# Side-chain edits in a minibinder against ribosomal protein uS15

The target, bacterial small ribosomal subunit protein uS15: MSLDKGTKEEITKKFQLHEKDTGSADVQIAILTEHITELKEHLKRSPKDQNSRLALLKLVGQRRKLLEYLNSTDTERYKNLIARLNLRK

The starting design, an 89-residue minibinder: PNLSRAELIAIRKELLRLLRAILKSGGAEAMALVKEFWSLADIFKEGMRGYMEKNGIPDTPNIQYILTDPDAFVDFLYDEEDFEEFLNQ

Predicted structure:
């Protein structure tokens, strides 16, 4: 399951660092988080969908890598972002 | 089953190995690895519950979230400090 274009644009606007920011770690992490949320909701309805279970693991891993990058380069941005997205750490 | 501290550490390492293998794989191989990962994750979660009971670790809302939300569970696996804090409560 993939995230629709309109949703990606809304998330980009909310998390962009400036108007032309379409690829920053903040934006990418926010998009991944919404996609993960949609996968989790889908898996409640279809618990044995192995493609979605695989996608979940890949997206969480990808988000983890970006979060580690952000934390190493700007810890305060990292803390603000995880609080905004209600992530565990 | 009641798992020892050492067994939980070993299983966490194997779960992380499976995650890395999944990220490098595709097709039928990835699907088999995903099934293996989530099967071992269930054993790990049962082991965590047994470890909590044996060691008097309270079942806090944070721990309930880790054990029930697949996103939070995978983040917990990746975070060695978080895992060590769990073991040392």
């Amino acid at each position: 399951m993939s995230l629709d274009k309109g949703t990606k644009e809304e998330i980009t606007k909310k998390f962009q660092l400036h108007e032309k920011d379409t690829g920053s770690a903040d934006v990418q992490i926010a998009i991944l988080t919404e996609h993960i949320t949609e996968l989790k909701e889908h898996l409640k309805r279809s618990p044995k969908d192995q493609n979605s279970r695989l996608a979940l693991l890949k997206l969480v891993g990808q988000r983890r890598k970006l979060l580690e990058y952000l934390n190493s380069t700007d810890t305060e941005r990292y803390k603000n972002l995880i609080a905004r997205l209600n992530l565990r750490k | 089953p009641n798992l020892s501290r050492a067994e939980l550490i070993a299983i966490r390492k194997e779960l992380l190995r499976l995650l890395r293998a999944i990220l490098k794989s595709g097709g039928a191989e990835a699907m088999a690895l995903v099934k293996e990962f989530w099967s071992l994750a269930d054993i790990f979660k049962e082991g965590m519950r047994g470890y909590m009971e044996k060691n008097g670790i309270p079942d806090t809302p944070n721990i309930q979230y880790i054990l029930t939300d697949p996103d939070a569970f995978v983040d917990f696996l990746y975070d060695e400090e978080d895992f060590e804090e769990f073991l040392n409560q």

The site was largely helical. Target Leu54, Leu56, Leu57 and Val60 formed a hydrophobic patch, with basic residues around it, including Lys40, Lys58, Arg63, Arg64 and, in the C-terminal tail, Arg88. The binder laid its first two helices against the stretch from target Gln50 to Lys58, while its fourth helix met target Val60 and the charges nearby. All structures and outcomes described here were predicted by a model, and none was measured.

## The polar margins and the target's tail

The first candidate carried Met31Gln in binder helix 2, and per the model it probably did not alter affinity. The methionine had rested against target Gln50, Asn51 and Leu54. Glutamine stayed on Gln50 and hydrogen-bonded to Asn51 but left the leucine, so a polar gain may have offset a hydrophobic loss. The edit was not kept.

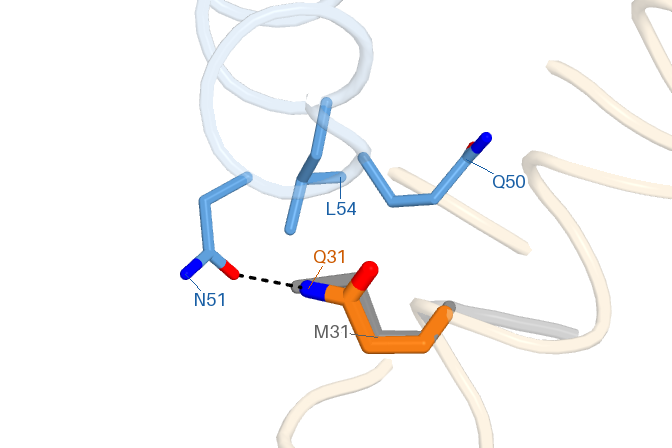
Binder Met31Gln, with the old side chain in gray, the new one in orange, and target Gln50, Asn51 and Leu54 in blue. Throughout, dashed lines are the polar contacts of just the one model drawn; the text goes by what most predictions agree on, which may be fewer bonds.

Applied to the best design so far, still the starting sequence, Ser25Asp was predicted to be binding-neutral. This serine, in the loop after binder helix 1, only grazed target Lys58. An aspartate might have paired with that lysine, but it found no lasting partner on the target.

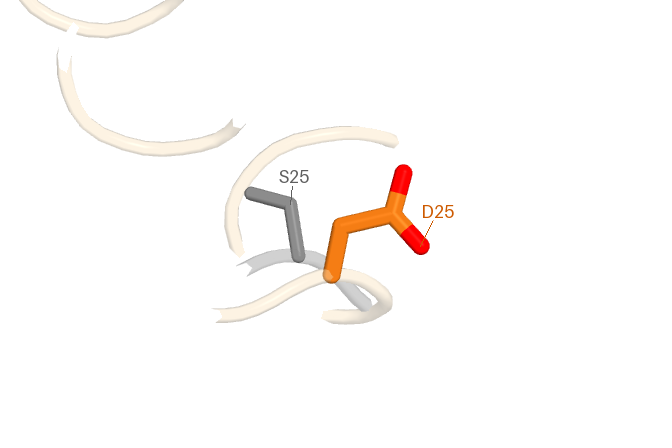
Binder Ser25Asp, with no target residue near enough to be drawn.

Checked in silico, Asp82Trp in binder helix 5 looked like a wash. Salt bridges to target Arg88 and Lys89 gave way to an indole lying against Arg88. The binder's contacts with the tail also shifted: Glu85 paired with Arg88 and Tyr65 met Lys89, while Asn62 and Ile66 let go of Arg88. The tail seemed to accept different arrangements about equally.

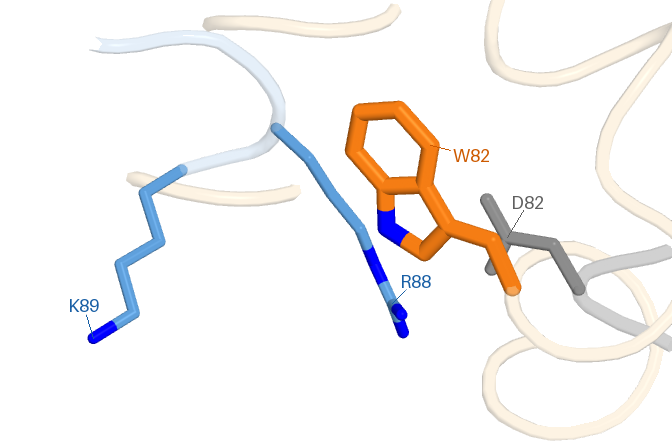
Binder Asp82Trp beside target Arg88 and Lys89.

According to the model, Asn62Glu in binder helix 3 probably left affinity where it was. A hydrogen bond to target Arg88 became a salt bridge. The charges were complementary, but an ion pair on a chain's tail often earns little, because water competes for both partners.

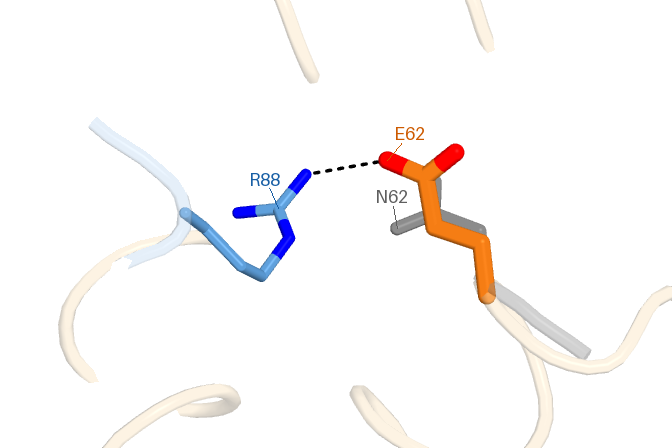
Binder Asn62Glu with target Arg88.

## Helix 2 and the leucine patch

On the same starting design, Phe37Ala was computed to be neutral for binding. The binder's ring had leaned on target Leu57, and alanine was too short to hold that contact. Elsewhere, binder Asp75 gained a salt bridge to target Arg64. Either this compensated, or the ring added little to a leucine already met by binder Leu19 and Trp38.

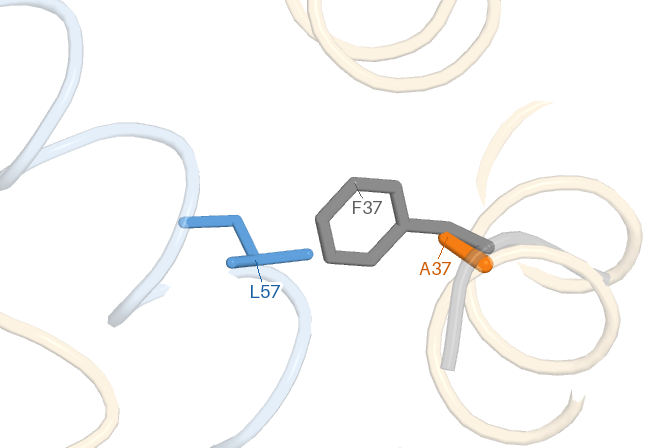
Binder Phe37Ala with target Leu57.

Lys35Ala, checked computationally, also came out about even. The binder's lysine had no persistent contact with the target in this design, and alanine merely brushed target Gln50. Little was lost or gained at the interface, and the starting sequence remained the best design so far.

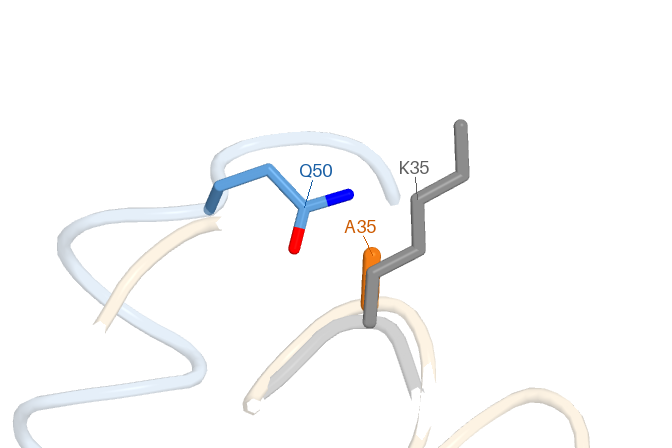
Binder Lys35Ala near target Gln50.

## Acidic residues facing the arginines

The next candidate combined Asp75Glu in binder helix 4 with Asp82Glu in helix 5, and per the model the pair probably boosted affinity. Binder Asp75 had formed a salt bridge with target Arg63. Glutamate, longer by a methylene, reached both Arg63 and Arg64 and also lay against target Val60. At binder position 82, glutamate kept the bridge to target Arg88 and lost the one to Lys89. The contacts made position 75 the more tempting explanation, but neither edit was tried alone, so the credit belonged to the pair. Both were carried forward.

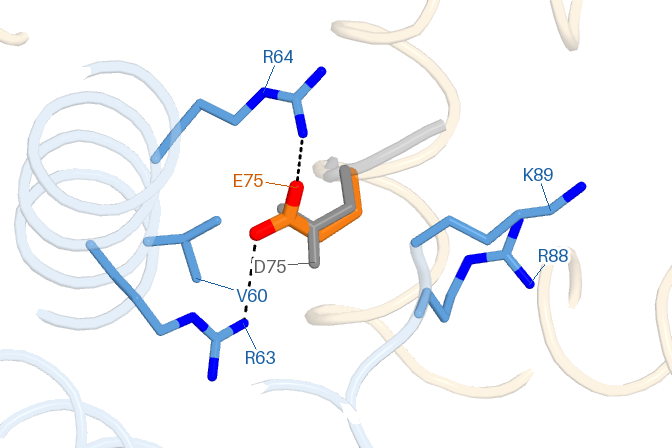
Binder Asp75Glu, shown with target Val60, Arg63, Arg64, Arg88 and Lys89.

## The face formed by helices 1 and 2

Applied to this new best design so far, Met31Lys was binding-neutral in the prediction. Lysine gave up the methionine's packing against target Gln50, Asn51 and Leu54 for a hydrogen bond to Asn51. As with glutamine, the exchange seemed roughly fair, suggesting an edge position open enough to water to accommodate a charge.

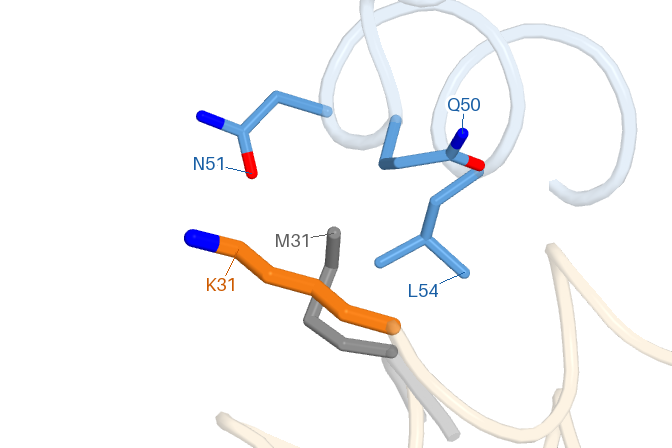
Binder Met31Lys with target Gln50, Asn51 and Leu54.

Checked together in silico, Lys35Tyr and Phe37Gln looked like a severe downgrade. In the best design so far, binder Lys35 lay against target Gln50 and Phe37 against target Leu57. The candidate could not be placed reliably on the target, so there were no new contacts to interpret. Since alanine had been tolerated at position 37, loss of the ring alone was an unlikely cause. A polar amide beside the leucine patch, a bulky tyrosine at 35, or both could have been responsible.

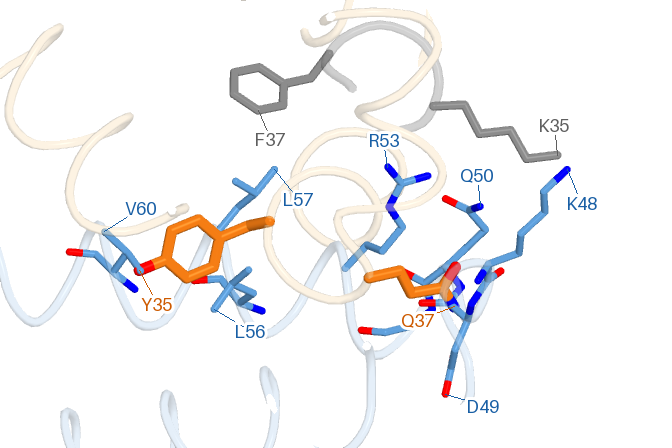
Binder Lys35Tyr and Phe37Gln laid onto the earlier design's pose, with target residues including Gln50, Arg53, Leu56 and Leu57.

Per the model, Ile22Glu in binder helix 1 probably lowered affinity. Isoleucine had made only glancing contact with target Leu54, Leu57 and Lys58. Glutamate settled against Leu54 and Lys58, adding a salt bridge and a backbone hydrogen bond with the lysine. Those richer contacts did not explain the loss. Possibly, stripping water from a carboxylate next to the leucines cost more than the ion pair returned. Isoleucine stayed.

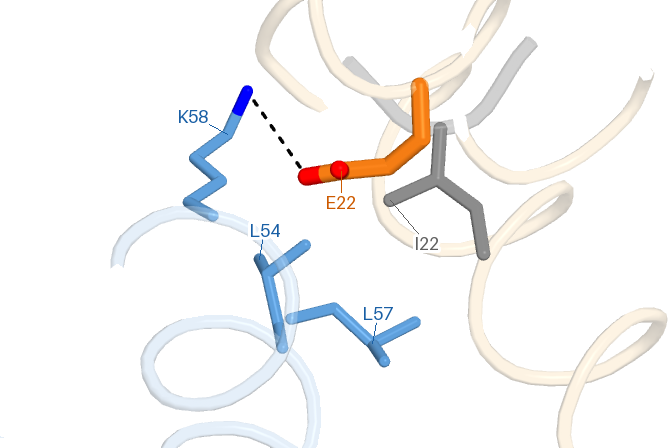
Binder Ile22Glu with target Leu54, Leu57 and Lys58.

## Helix 4 and the contacts around it

Applied to the best design so far, Asp71Glu was predicted to favor binding, and it was carried forward. In binder helix 4, both acids rested on target Ile36 and Lys40 and formed salt bridges with Lys40 and Arg63. Elsewhere, binder Tyr65 came away from target Arg88. With no new partner, the contacts gave no clear reason for the gain, although the longer side chain may have reached the same charges with less strain.

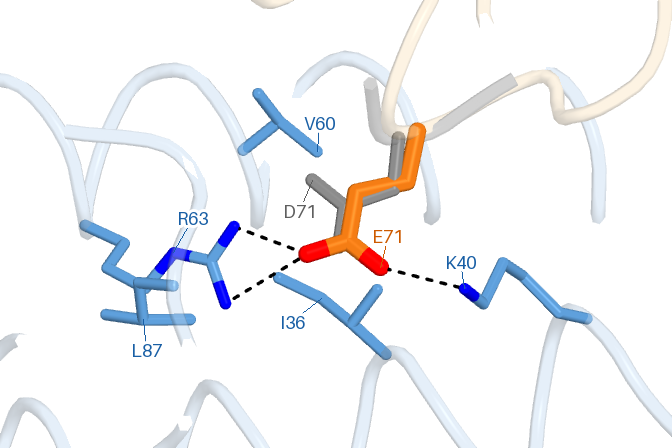
Binder Asp71Glu among target Ile36, Lys40, Val60, Arg63 and Leu87.

Met31Gln and Asn62Glu were then checked together in silico and looked like a wash. Binder position 31 exchanged packing on target Gln50 and Leu54 for a hydrogen bond to Asn51. Position 62, by now hardly in touch with target Arg88, gained a salt bridge to it. Each edit had been neutral alone, and combining them revealed no hidden benefit.

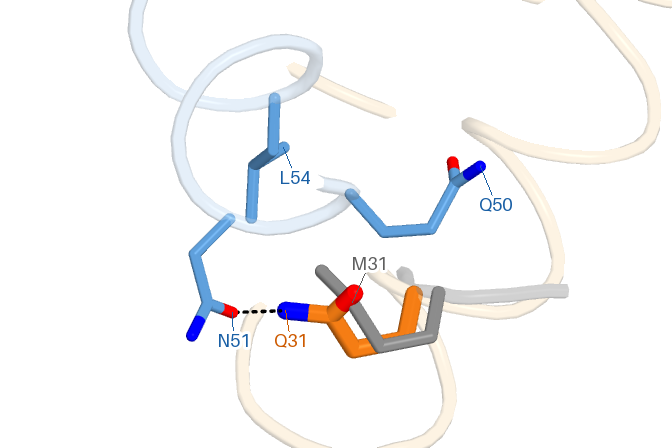
Binder Met31Gln, from the paired edits, with target Gln50, Asn51 and Leu54.

The model suggested that Trp38Phe in binder helix 2 did not alter affinity. The smaller ring lay against target Arg53 and Leu57, just as the indole had. Either aromatic face apparently served to cover this part of the site, and tryptophan was retained.

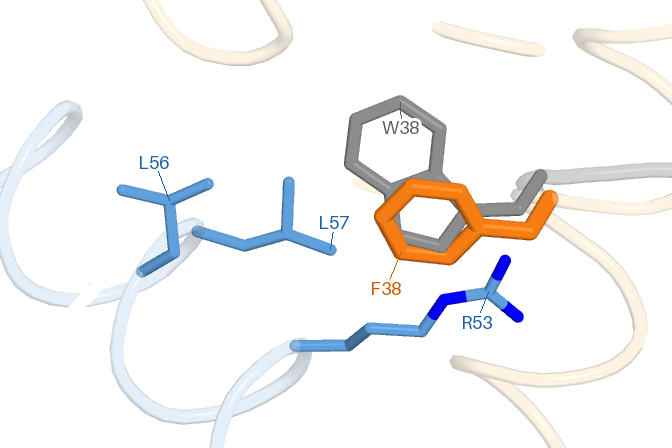
Binder Trp38Phe with target Arg53, Leu56 and Leu57.

Introduced into helix 4 of the best design so far, Val74Leu was modelled as binding-neutral. Leucine kept the valine's contact with target Val60 and extended to Leu57, which binder Ile22 now met as well. There was evidently room for a larger aliphatic group, but further covering an already well-attended leucine seemed to add little.

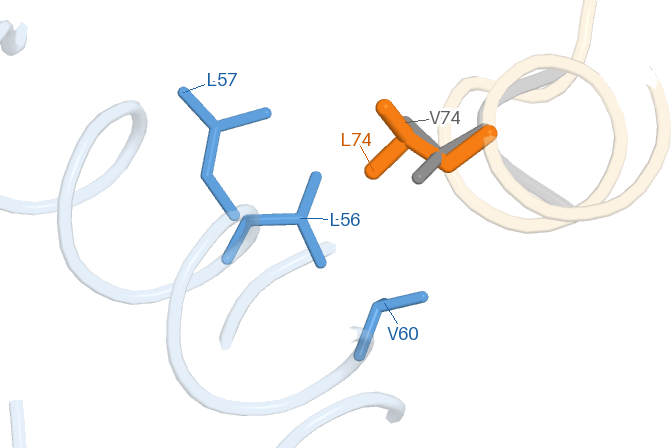
Binder Val74Leu with target Leu56, Leu57 and Val60.

## Helix 2 and the loop before it

Met31Gln was checked alone again in silico, now with glutamates at binder positions 71, 75 and 82, and it looked like an even trade. The amide again hydrogen-bonded to target Asn51, at the expense of the methionine's contacts with Gln50 and Leu54. The changes elsewhere had apparently not made this position more selective.

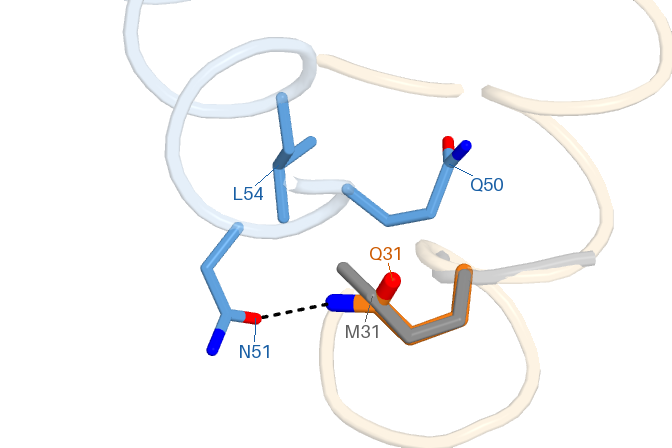
Binder Met31Gln beside target Gln50, Asn51 and Leu54.

Per the model, Phe37Glu probably lowered affinity, and by a large margin. The binder's phenylalanine had sat against target Leu57, and with glutamate no trustworthy bound arrangement emerged. Taken with the tolerated alanine and the poor glutamine-containing candidate, this suggested that position 37 could spare its bulk but needed to stay nonpolar. A carboxylate could have disturbed either the interface or the packing of the binder's own helices.

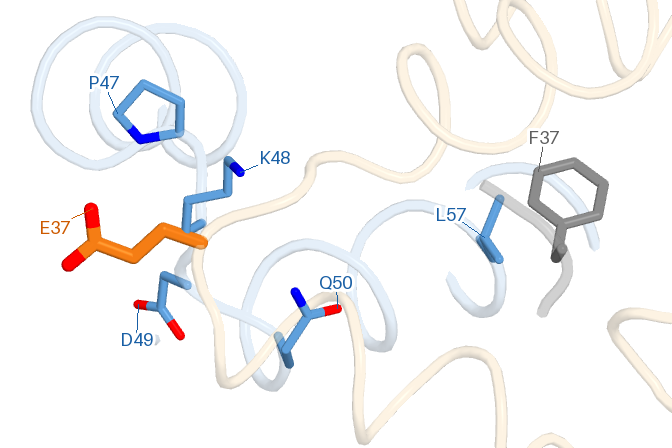
Binder Phe37Glu laid onto the earlier design's pose, with target Pro47, Lys48, Asp49, Gln50 and Leu57.

Applied to the best design so far, Val34Ser favored binding in the prediction and was carried forward. Valine had touched target Arg53 and Leu54, whereas serine kept only Leu54. The new contacts appeared elsewhere, with binder Trp38 reaching target Leu56 and binder Tyr78 regaining target Gly61. Removing a β-branched side chain one turn from Trp38 may have let the binder seat those aromatic rings more closely.

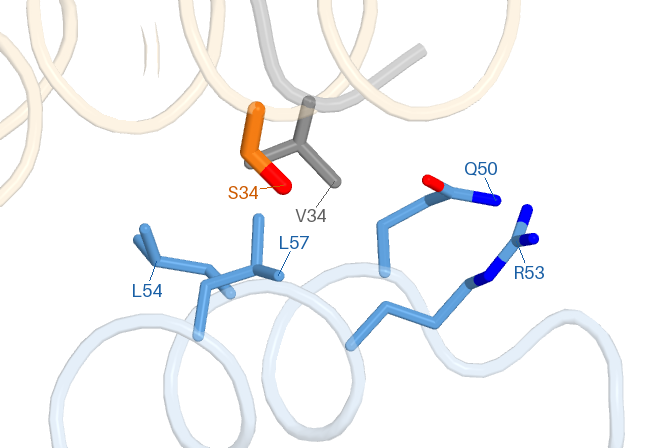
Binder Val34Ser with target Gln50, Arg53, Leu54 and Leu57.

Checked in silico, Ser34Val together with Asn62Trp looked like a downgrade. The restored valine recovered target Arg53, but binder Trp38 lost target Leu56 and Tyr78 lost target Gly61. Neither asparagine nor tryptophan at binder position 62 held on to the target. This mirror image of the previous candidate pointed to the valine, though an effect of the tryptophan could not be excluded. Neither edit was kept.

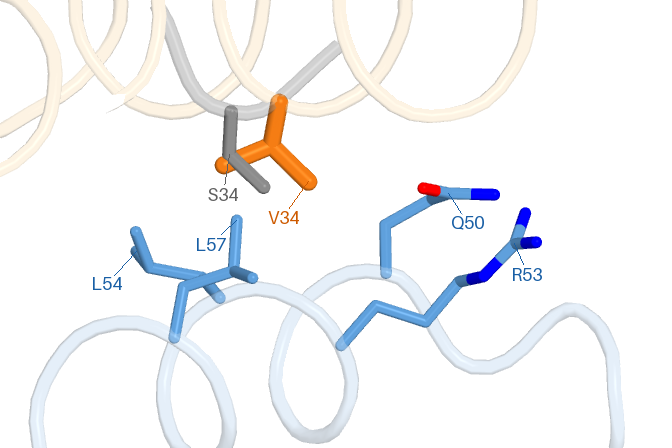
Binder Ser34Val with target Gln50, Arg53, Leu54 and Leu57.

By the model's estimate, Ser25Val probably left affinity unchanged. In this design the binder's loop residue made a backbone hydrogen bond with target Lys58, and valine preserved it. With aspartate also neutral earlier, the side chain here seemed to matter little, and serine stayed.

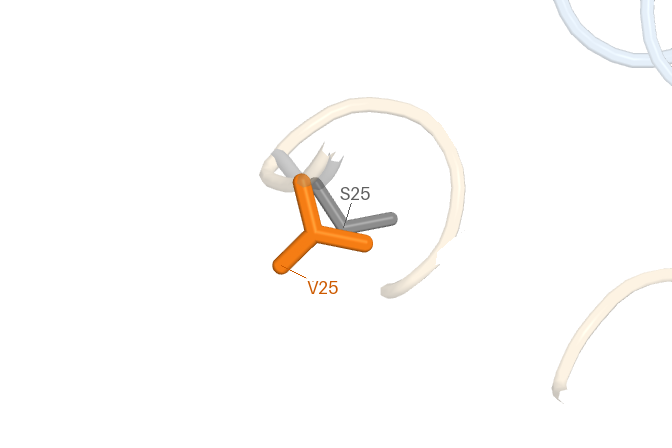
Binder Ser25Val, with no target residue within drawing distance.

## The interface as a whole

The best design overall carried Val34Ser, Asp71Glu, Asp75Glu and Asp82Glu. It was predicted to bind far better than the starting design, and its interface was modelled with confidence.

Its sequence: PNLSRAELIAIRKELLRLLRAILKSGGAEAMALSKEFWSLADIFKEGMRGYMEKNGIPDTPNIQYILTDPEAFVEFLYDEEEFEEFLNQ

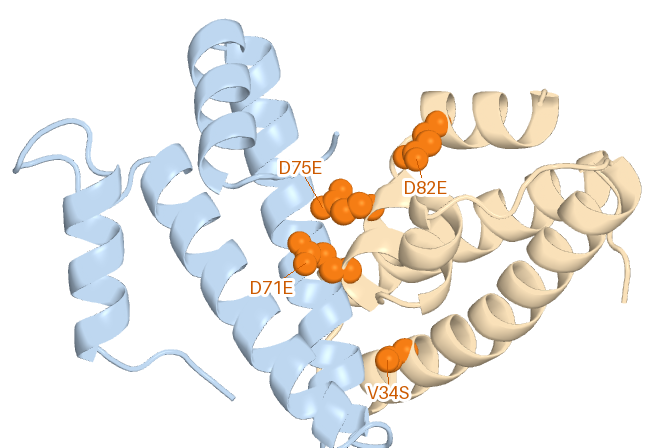
The whole final complex, with the target in pale blue, the binder in pale orange and the side chains that differ from the start as orange spheres.

The predictions favored a nonpolar cover for the target's hydrophobic patch. Binder Leu19, Phe37 and Trp38 gathered on target Leu57, Ala30 and Met31 on target Leu54, Pro70 on target Leu56 and Val74 on target Val60, with Tyr78 alongside on target Gly61 and Arg64. Size was negotiable in places, since binder position 38 accepted phenylalanine, 74 accepted leucine and 37 accepted alanine. At position 34, the small serine was preferred to valine.

Beside that patch, the predictions favored acids facing target Lys40, Arg63 and Arg64, supplied by binder Asp69, Glu71 and Glu75. Glutamate did better than aspartate at 71, and also at 75 when changed together with 82. Edits directed toward the target's tail, from binder position 62 or from 82 alone, brought no predicted gain, and positions 25 and 31 were permissive.

What the predictions disfavored was strong polarity, especially negative charge, close to the leucines: glutamate at binder position 22, glutamate at 37 much more so, and glutamine at 37 combined with tyrosine at 35. Even on this basic target, the model favored long acidic side chains on helix 4 and nonpolar ones around target Leu57.